# Design review: a minibinder for a probable molybdenum cofactor guanylyltransferase

The target is a probable molybdenum cofactor guanylyltransferase from the Terrabacteria group, and the sequence used may be a single domain of it. All structures and binding outcomes here are computational predictions, and none comes from an assay.

Target sequence: MKAGGIILAGGKSSRMGTNKALLHVGAKTMIETIISVLRPLFPEIIVVTNEPELYQHLEVRLVKDIIPAKGPLSGIHAGLSVSPYKYNFVVACDMPFIEPKLISYMVEHADGYDVVVPRAGEYLEPLHAVYSKNCIPFIEDCLKKNVTKIIAFYPEIRLYCLDVEVLRRFGDVTRMFFNLNTPADLAQVSMKKASKDW

The starting design is a helical minibinder of 84 residues: QFTRDEIFDIAVNLLLQMFIYHDRHPDKLSDREKRIYEDLAELFATYKDEEDFDKKMNRFLKENNMTPEELAELRKEMARKIDQ

A model of the two together, with the target as the first chain:
């Protein structure tokens, strides 16, 4: 099934003092790393950013928010609105360990649903999820009401939650959904890995 | 020569790069690299503010026999190793 890829490159970087999307993983930045994972999977990649000048060197479609708001709903809305595909995988730009086989699985199982979202224990991963364009009017209602919580519209749509048993088929759940929010978050994961492996 | 923000960025990127390298090549970190990885993770897990970061970073560099320039070079080397 053909779907689009949407990367949200907006949001706060206050703890880091810089744009997290531009941190270097290896020779590539964070966002370049995510693009390299998504490019084999999707015919088009859309990067949603209000600072497109920072990303001109990427060979992707750059889109600004259409309805400005706090939080990621404005970015999801913009990406879905401009995408030519009914289904789109949406990911935050601070997830360096996303697994392409899981992403393909989610897209392949999207037919008949409006959202396909991982459930890792008690928490959903709404910024590693497939959204249909059918979500647009519900997201617009949230934006009109100044609701910032992504999952607030999920009761209104056809939701498919992937349970941890399915997710574990593709790799370590904690690793795949790791967000680089703060250096402390990275440190905690690094310490657990080090203590376990040597 | 490096500002605090530059040192912070180098160190965060190095920690991330060592984590990724170890994940892809679990037995390839040297004993020295393992110590640097552990010490850097401890630093970021425990620092409380900018002043405490500076104190802990200076201690980290001294205990691992590195200058800030050598830290920057290690980060570049880890980046190359990840891409190989």
């Amino acid at each position: 099934m053909k779907a689009g890829g949407i990367i949200l490159a907006g949001g706060k970087s206050s703890r880091m003092g810089t744009n997290k999307a531009l941190l270097h993983v290896g020779a590539k930045t964070m966002i370049e790393t995510i693009i390299s994972v998504l490019r084999p999977l999707f015919p088009e990649i859309i990067v949603v950013t209000n600072e497109p000048e920072l990303y001109q060197h990427l060979e992707v479609r750059l889109v600004k928010d259409i309805i400005p708001a706090k939080g990621p709903l404005s970015g999801i809305h913009a990406g879905l609105s401009v995408s030519p595909y009914k289904y789109n995988f949406v990911v935050a730009c601070d997830m360096p360990f996303i697994e392409p086989k899981l992403i393909s699985y989610m897209v392949e199982h999207a037919d008949g649903y409006d959202v396909v979202v991982p459930r890792a224990g008690e928490y959903l991963e709404p910024l590693h999820a497939v959204y249909s364009k059918n979500c647009i009017p519900f997201i617009e209602d949230c934006l009109k009401k100044n609701v910032t919580k992504i999952i607030a519209f999920y009761p209104e749509i056809r939701l498919y939650c992937l349970d941890v048993e399915v997710l574990r088929r593709f790799g370590d759940v904690t690793r795949m959904f790791f967000n680089l929010n703060t250096p402390a978050d990275l440190a905690q994961v690094s310490m657990k890995k080090a203590s376990k492996d040597w | 020569q490096f500002t605090r923000d530059e040192i912070f960025d180098i160190a965060v990127n190095l920690l991330l790069q060592m984590f990724i390298y170890h994940d892809r090549h679990p037995d390839k970190l040297s004993d020295r690299e393992k110590r640097i990885y552990e010490d850097l993770a401890e630093l970021f897990a425990t620092y409380k503010d900018e002043e405490d970061f500076d104190k802990k970073m200076n201690r980290f560099l001294k205990e691992n026999n590195m200058t800030p320039e050598e830290l920057a070079e290690l980060r570049k080397e880890m980046a190359r190793k990840i891409d190989q």

The site combines a target loop around H24 to A27, a patch around F97, and a helical stretch from P183 leading to W198. The binder's helix 1 runs across all three, helix 2 lies along the P183 to W198 stretch, and helix 4 meets the loop. Each design mutates one binder residue in the best design so far.

## The edges of the site and the patch between them

Engineered into the starting design, the I82->L mutation greatly loosens predicted binding. I82, in helix 4, only grazes target V25, and with leucine the model cannot place the binder with confidence. So light a contact does not explain so large a loss, and isoleucine stays.

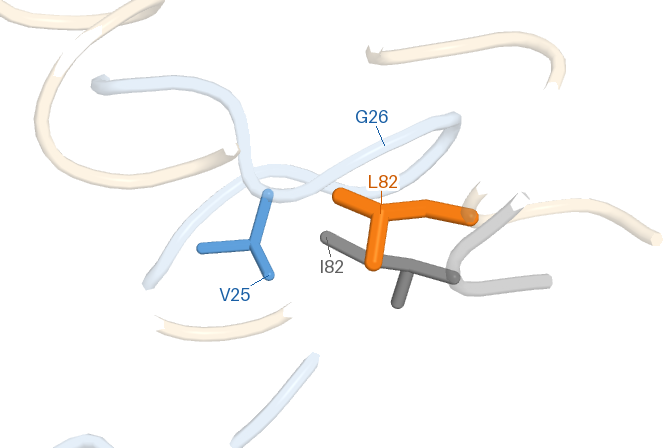
I82->L near target V25 and G26, with the old side chain in gray, the new one in orange and target residues in blue. The close-ups each come from a single predicted structure, whose polar contacts are dashed; a bond that most other predictions lack is treated as absent in the text.

When E38->L is introduced into helix 2, predicted binding improves. The glutamate both hydrogen-bonds to target W198 and rests against it, while leucine keeps only the packing. Binder Y37 gains a hydrogen bond to the backbone of target S190 and binder A41 reaches target M191, although binder D23 loses its salt bridge to target K193. A nonpolar neighbor probably suits the indole better than a charge that is costly to desolvate. L38 is carried forward.

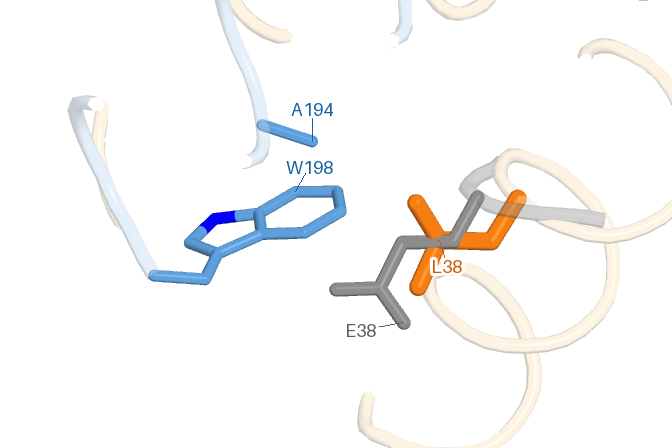
E38->L beside target A194 and W198.

The I20->E variant is predicted to bind more weakly than the best design so far. From helix 1, isoleucine covers target V25 and F97, whereas glutamate just brushes F97, and binder N13 and Q17 lose their hydrogen bonds to the backbone of target H24. The D23 salt bridge to target K193 returns, but a carboxylate seems a poor match for this greasy patch.

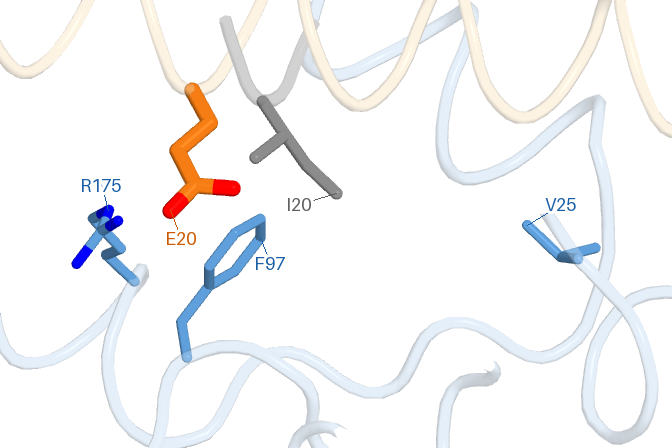
I20->E with target V25, F97 and R175.

Under the A79->G mutation, interaction with the target is predicted to be favored. The alanine in helix 4 sits against target G26, and glycine makes only faint contact with G26 and A27. Removing the methyl may let the helix settle more comfortably against the loop, though no new contact confirms this. G79 joins L38 in the best design so far.

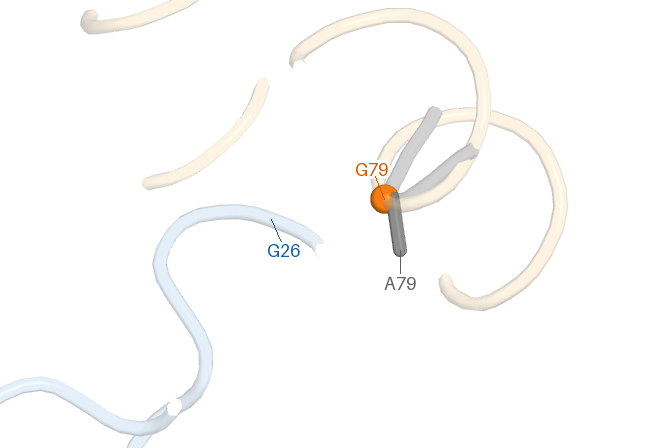
A79->G opposite target G26.

For D83->E, near the end of helix 4, the computed strength of binding shrinks sharply. Aspartate touches target G26 and hydrogen-bonds to the backbone of A27. Glutamate keeps that bond but packs against A27 instead, while binder Q17 loses its bond to target H24 and binder I82 leaves target V25. The extra methylene may disturb how the binder sits along the loop.

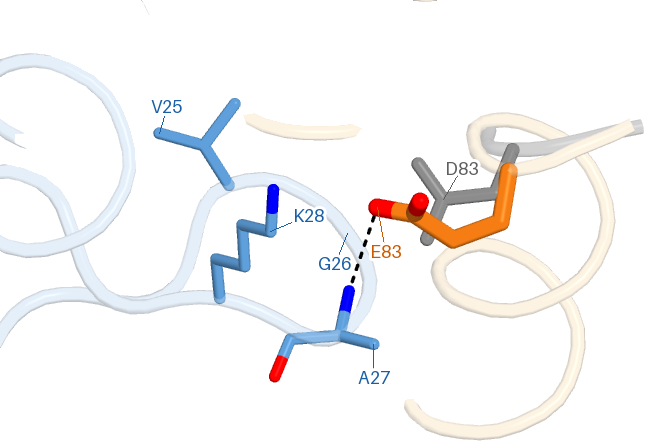
D83->E beside target V25, G26, A27 and K28.

## Along the stretch from P183 to W198

Once H22->N is introduced into helix 1, the binder is expected to be neither tighter nor weaker. Histidine lies against target K193, D197 and W198 and hydrogen-bonds to D197, while the smaller asparagine only skims all three. These contacts apparently add little net strength, and histidine is retained.

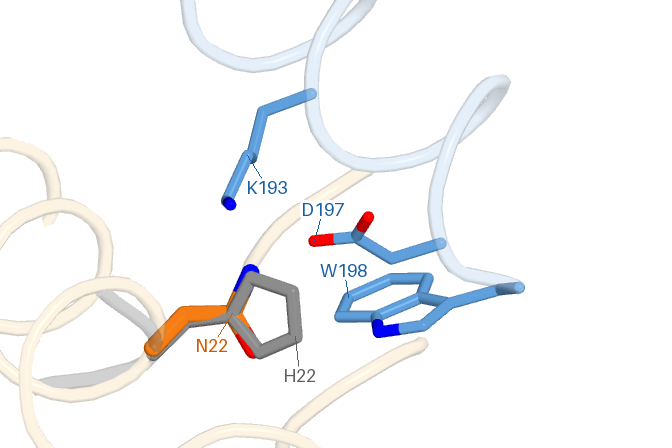
H22->N with target K193, D197 and W198.

The K34->E mutation in helix 2 loosens predicted binding. Lysine leans on target W198, but glutamate finds no lasting contact, and binder H22 loses its bond to target D197. A long, positive side chain plausibly suits an aromatic ring next to an acidic residue better than a negative one does.

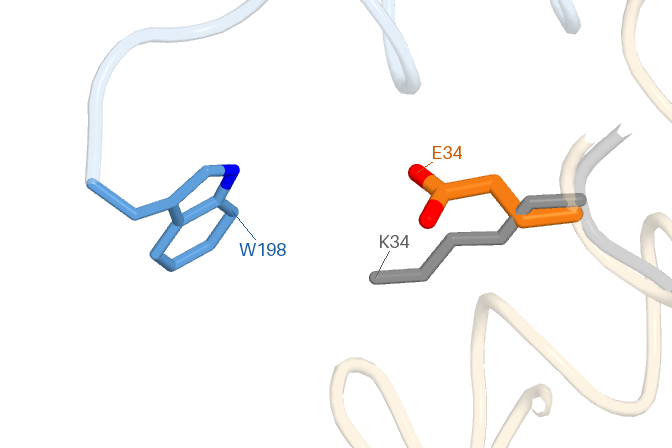
K34->E near target W198.

With F44->K, further along helix 2, predicted binding declines steeply. Phenylalanine rests on target P183, while lysine makes no stable contact and the binder shifts. Binder F8 and V12 also leave P183, and binder L16 leaves target L186. This suggests that the nonpolar cluster around the proline helps position the whole binder.

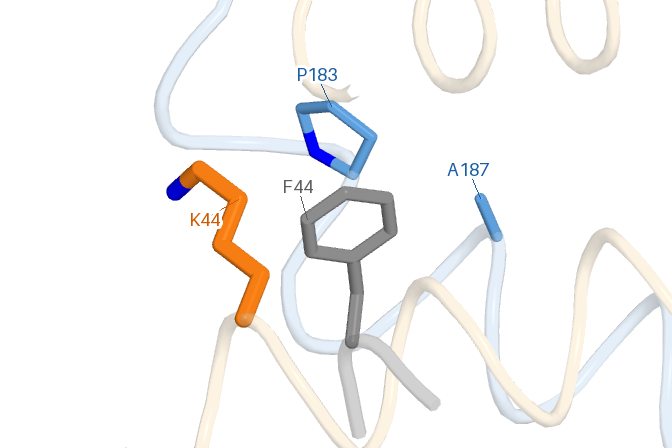
F44->K near target P183 and A187.

## Helix 1 and its neighbors across the site

The N13->Y variant is modelled as binding far more weakly than the best design so far. Asparagine contacts target L23 and H24 and hydrogen-bonds to the H24 backbone. Tyrosine keeps only the L23 contact, and the bonds from binder D9 to target T18 and from binder Q17 to target H24 also go. The ring is probably too bulky for a place where a short amide meets the backbone.

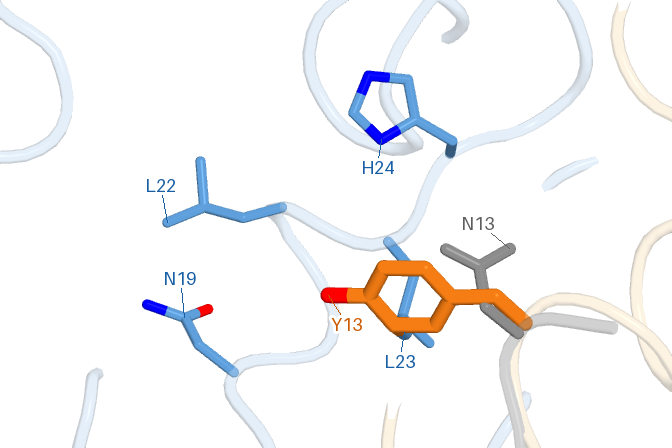
N13->Y among target N19, L22, L23 and H24.

Under F8->L, early in helix 1, the modelled interaction is disfavored. Phenylalanine contacts target P183, whereas leucine touches target M16 instead, and binder F19 loses target L186. Nonpolar character alone seems insufficient, perhaps because a flat ring covers proline better.

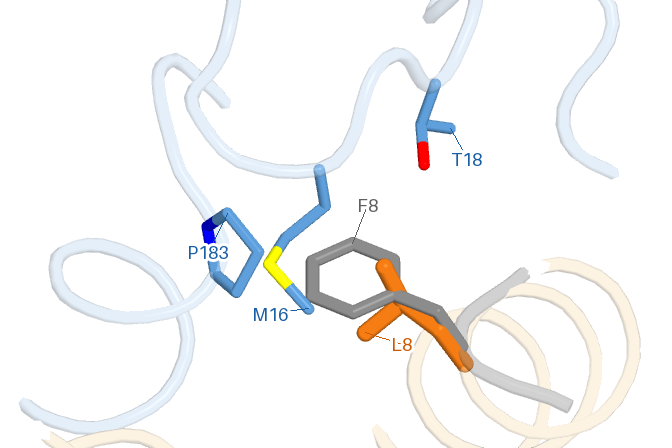
F8->L with target M16, T18 and P183.

For D83->Q in helix 4, predicted binding strength falls greatly. Glutamine touches target A27 but lacks aspartate's backbone hydrogen bond and G26 contact. As with glutamate, binder Q17 loses its bond to target H24 and binder I82 loses target V25. Both replacements are one carbon longer and only one removes the charge, so length is the likelier shared problem.

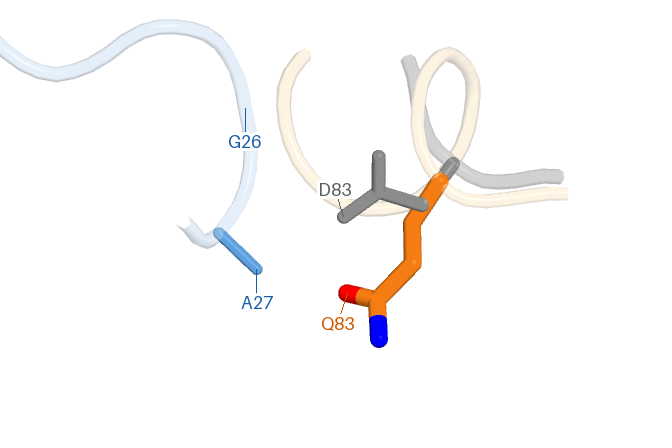
D83->Q beside target G26 and A27.

Once K34->I is introduced into helix 2, the binder is predicted to be weaker. Isoleucine still meets target W198, as lysine does, but binder H22 no longer packs against target D197 or W198. Since glutamate also unsettles H22, lysine's reach or positive charge may support this corner in a way that simple contact with the ring cannot.

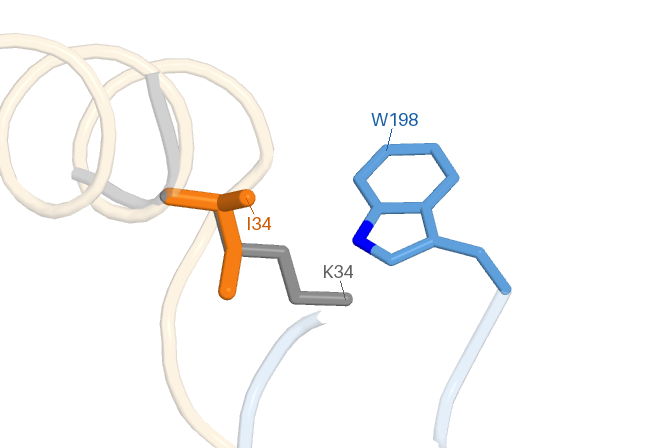
K34->I next to target W198.

Engineered into helix 1, L15->R greatly loosens computed binding. Leucine sits against target L186, while arginine only grazes target L180 and T182. The binder moves, F8 and V12 lose target P183, and N13 stops packing against target H24. A long, charged side chain probably cannot be accommodated on this nonpolar surface.

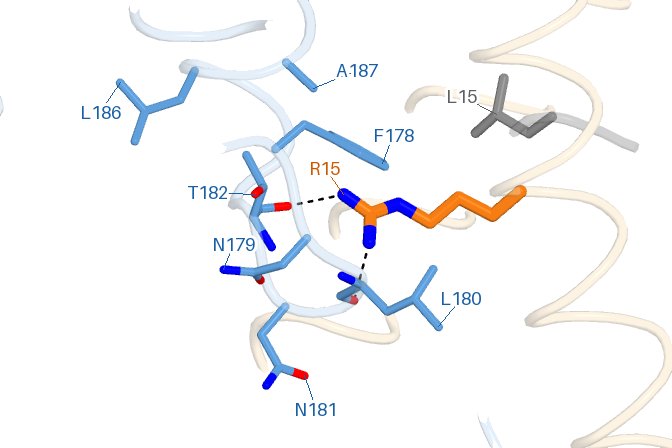
L15->R with target F178, L180, T182, L186 and neighboring residues.

When Q17->Y is introduced into helix 1, predicted binding drops a long way. Glutamine touches target H24 and hydrogen-bonds to its backbone, whereas tyrosine only lies against target V25. Binder N13 and L16 lose target L23, and binder I20 loses target V25. As at position 13, a ring appears to cost both a backbone bond and the fit of its neighbors.

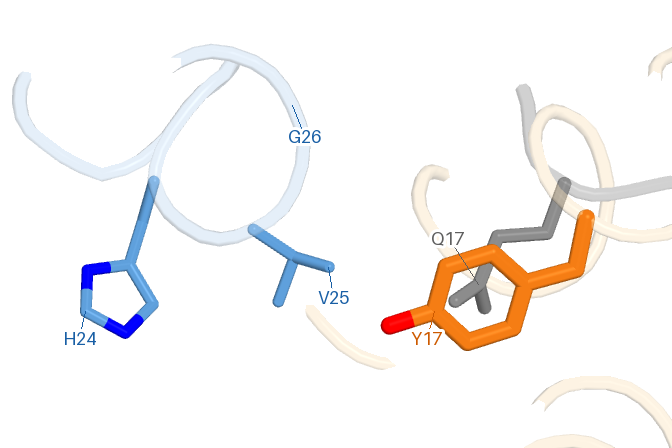
Q17->Y beside target H24, V25 and G26.

The D23->Y variant has predicted binding on par with that of the best design so far. This helix 1 aspartate touches target F97 and forms a salt bridge with target R175. Tyrosine lies against target R175 and K193 instead, and binder Q17 gains a bond to the backbone of target V25. The new contacts may offset the lost ion pair, and aspartate stays.

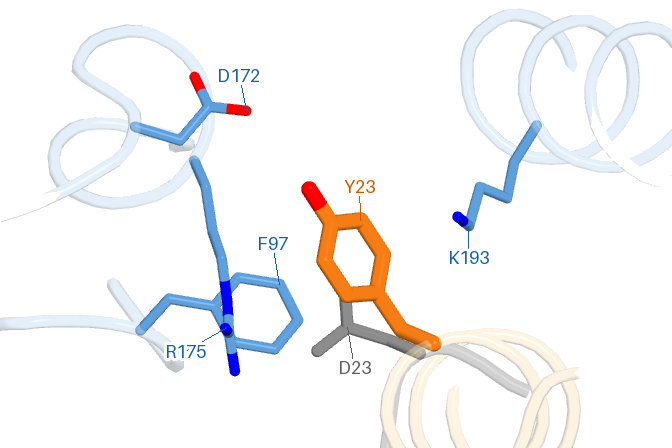
D23->Y among target F97, D172, R175 and K193.

Under L16->F, in the middle of helix 1, the predicted interaction is favored. Leucine contacts target L23, L180 and L186. Phenylalanine keeps all three and also reaches target H24, V25, M30 and P96, while binder Q17 gains a bond to the backbone of target V25. Binder F19 loses target S190 and K193, but the ring seems to fill a largely nonpolar pocket that leucine leaves partly empty. F16 is kept.

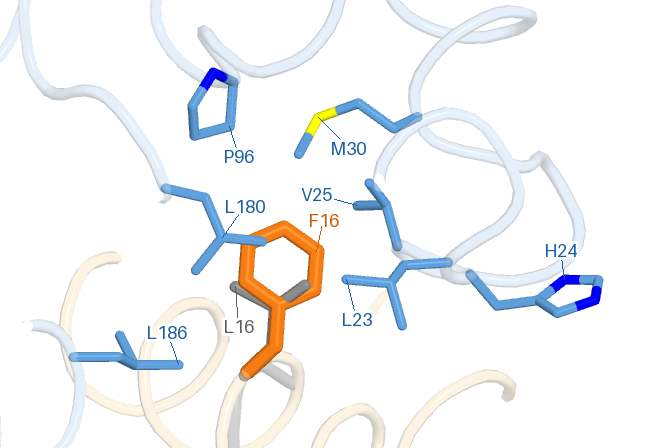
L16->F among target L23, H24, V25, M30, P96, L180 and L186.

## The resulting interface

The best design overall carries E38->L, A79->G and L16->F. It is predicted to bind far better than the starting design, and its interface is modelled with confidence.

Final sequence: QFTRDEIFDIAVNLLFQMFIYHDRHPDKLSDREKRIYLDLAELFATYKDEEDFDKKMNRFLKENNMTPEELAELRKEMGRKIDQ

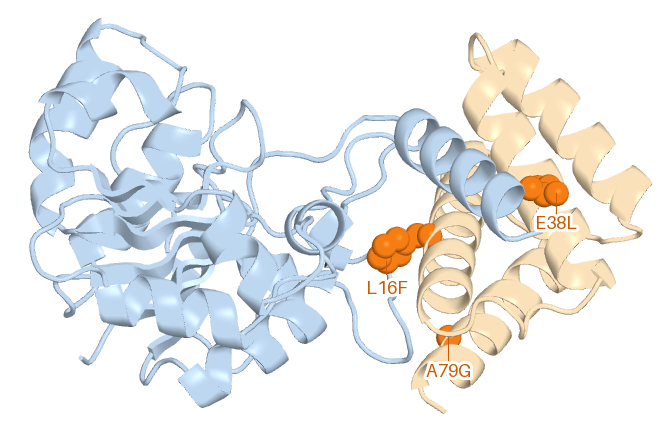
The whole final complex, with the target in pale blue, the binder in pale orange and the side chains that differ from the start as orange spheres.

## What the target wants from a binder

The predictions favor a nonpolar center, with phenylalanine at binder position 16 in the pocket between target L23 and L186, L15 against target L186, and I20 against target F97. They also favor the aromatic F8 and F44 at target P183. The charged replacements tried at binder positions 15, 20 and 44 all weaken predicted binding.

Along the target loop from H24 to A27, the predictions favor compact polar groups that bond to backbone: binder N13, Q17 and D83. Glycine is preferred to alanine at 79, and isoleucine to leucine at 82. Tyrosine at 13 or 17 and the longer glutamate or glutamine at 83 are best avoided.

Around target W198, the models prefer leucine at binder position 38 and lysine at 34. Binder positions 22 and 23 look more forgiving, although each has been probed with only one substitution.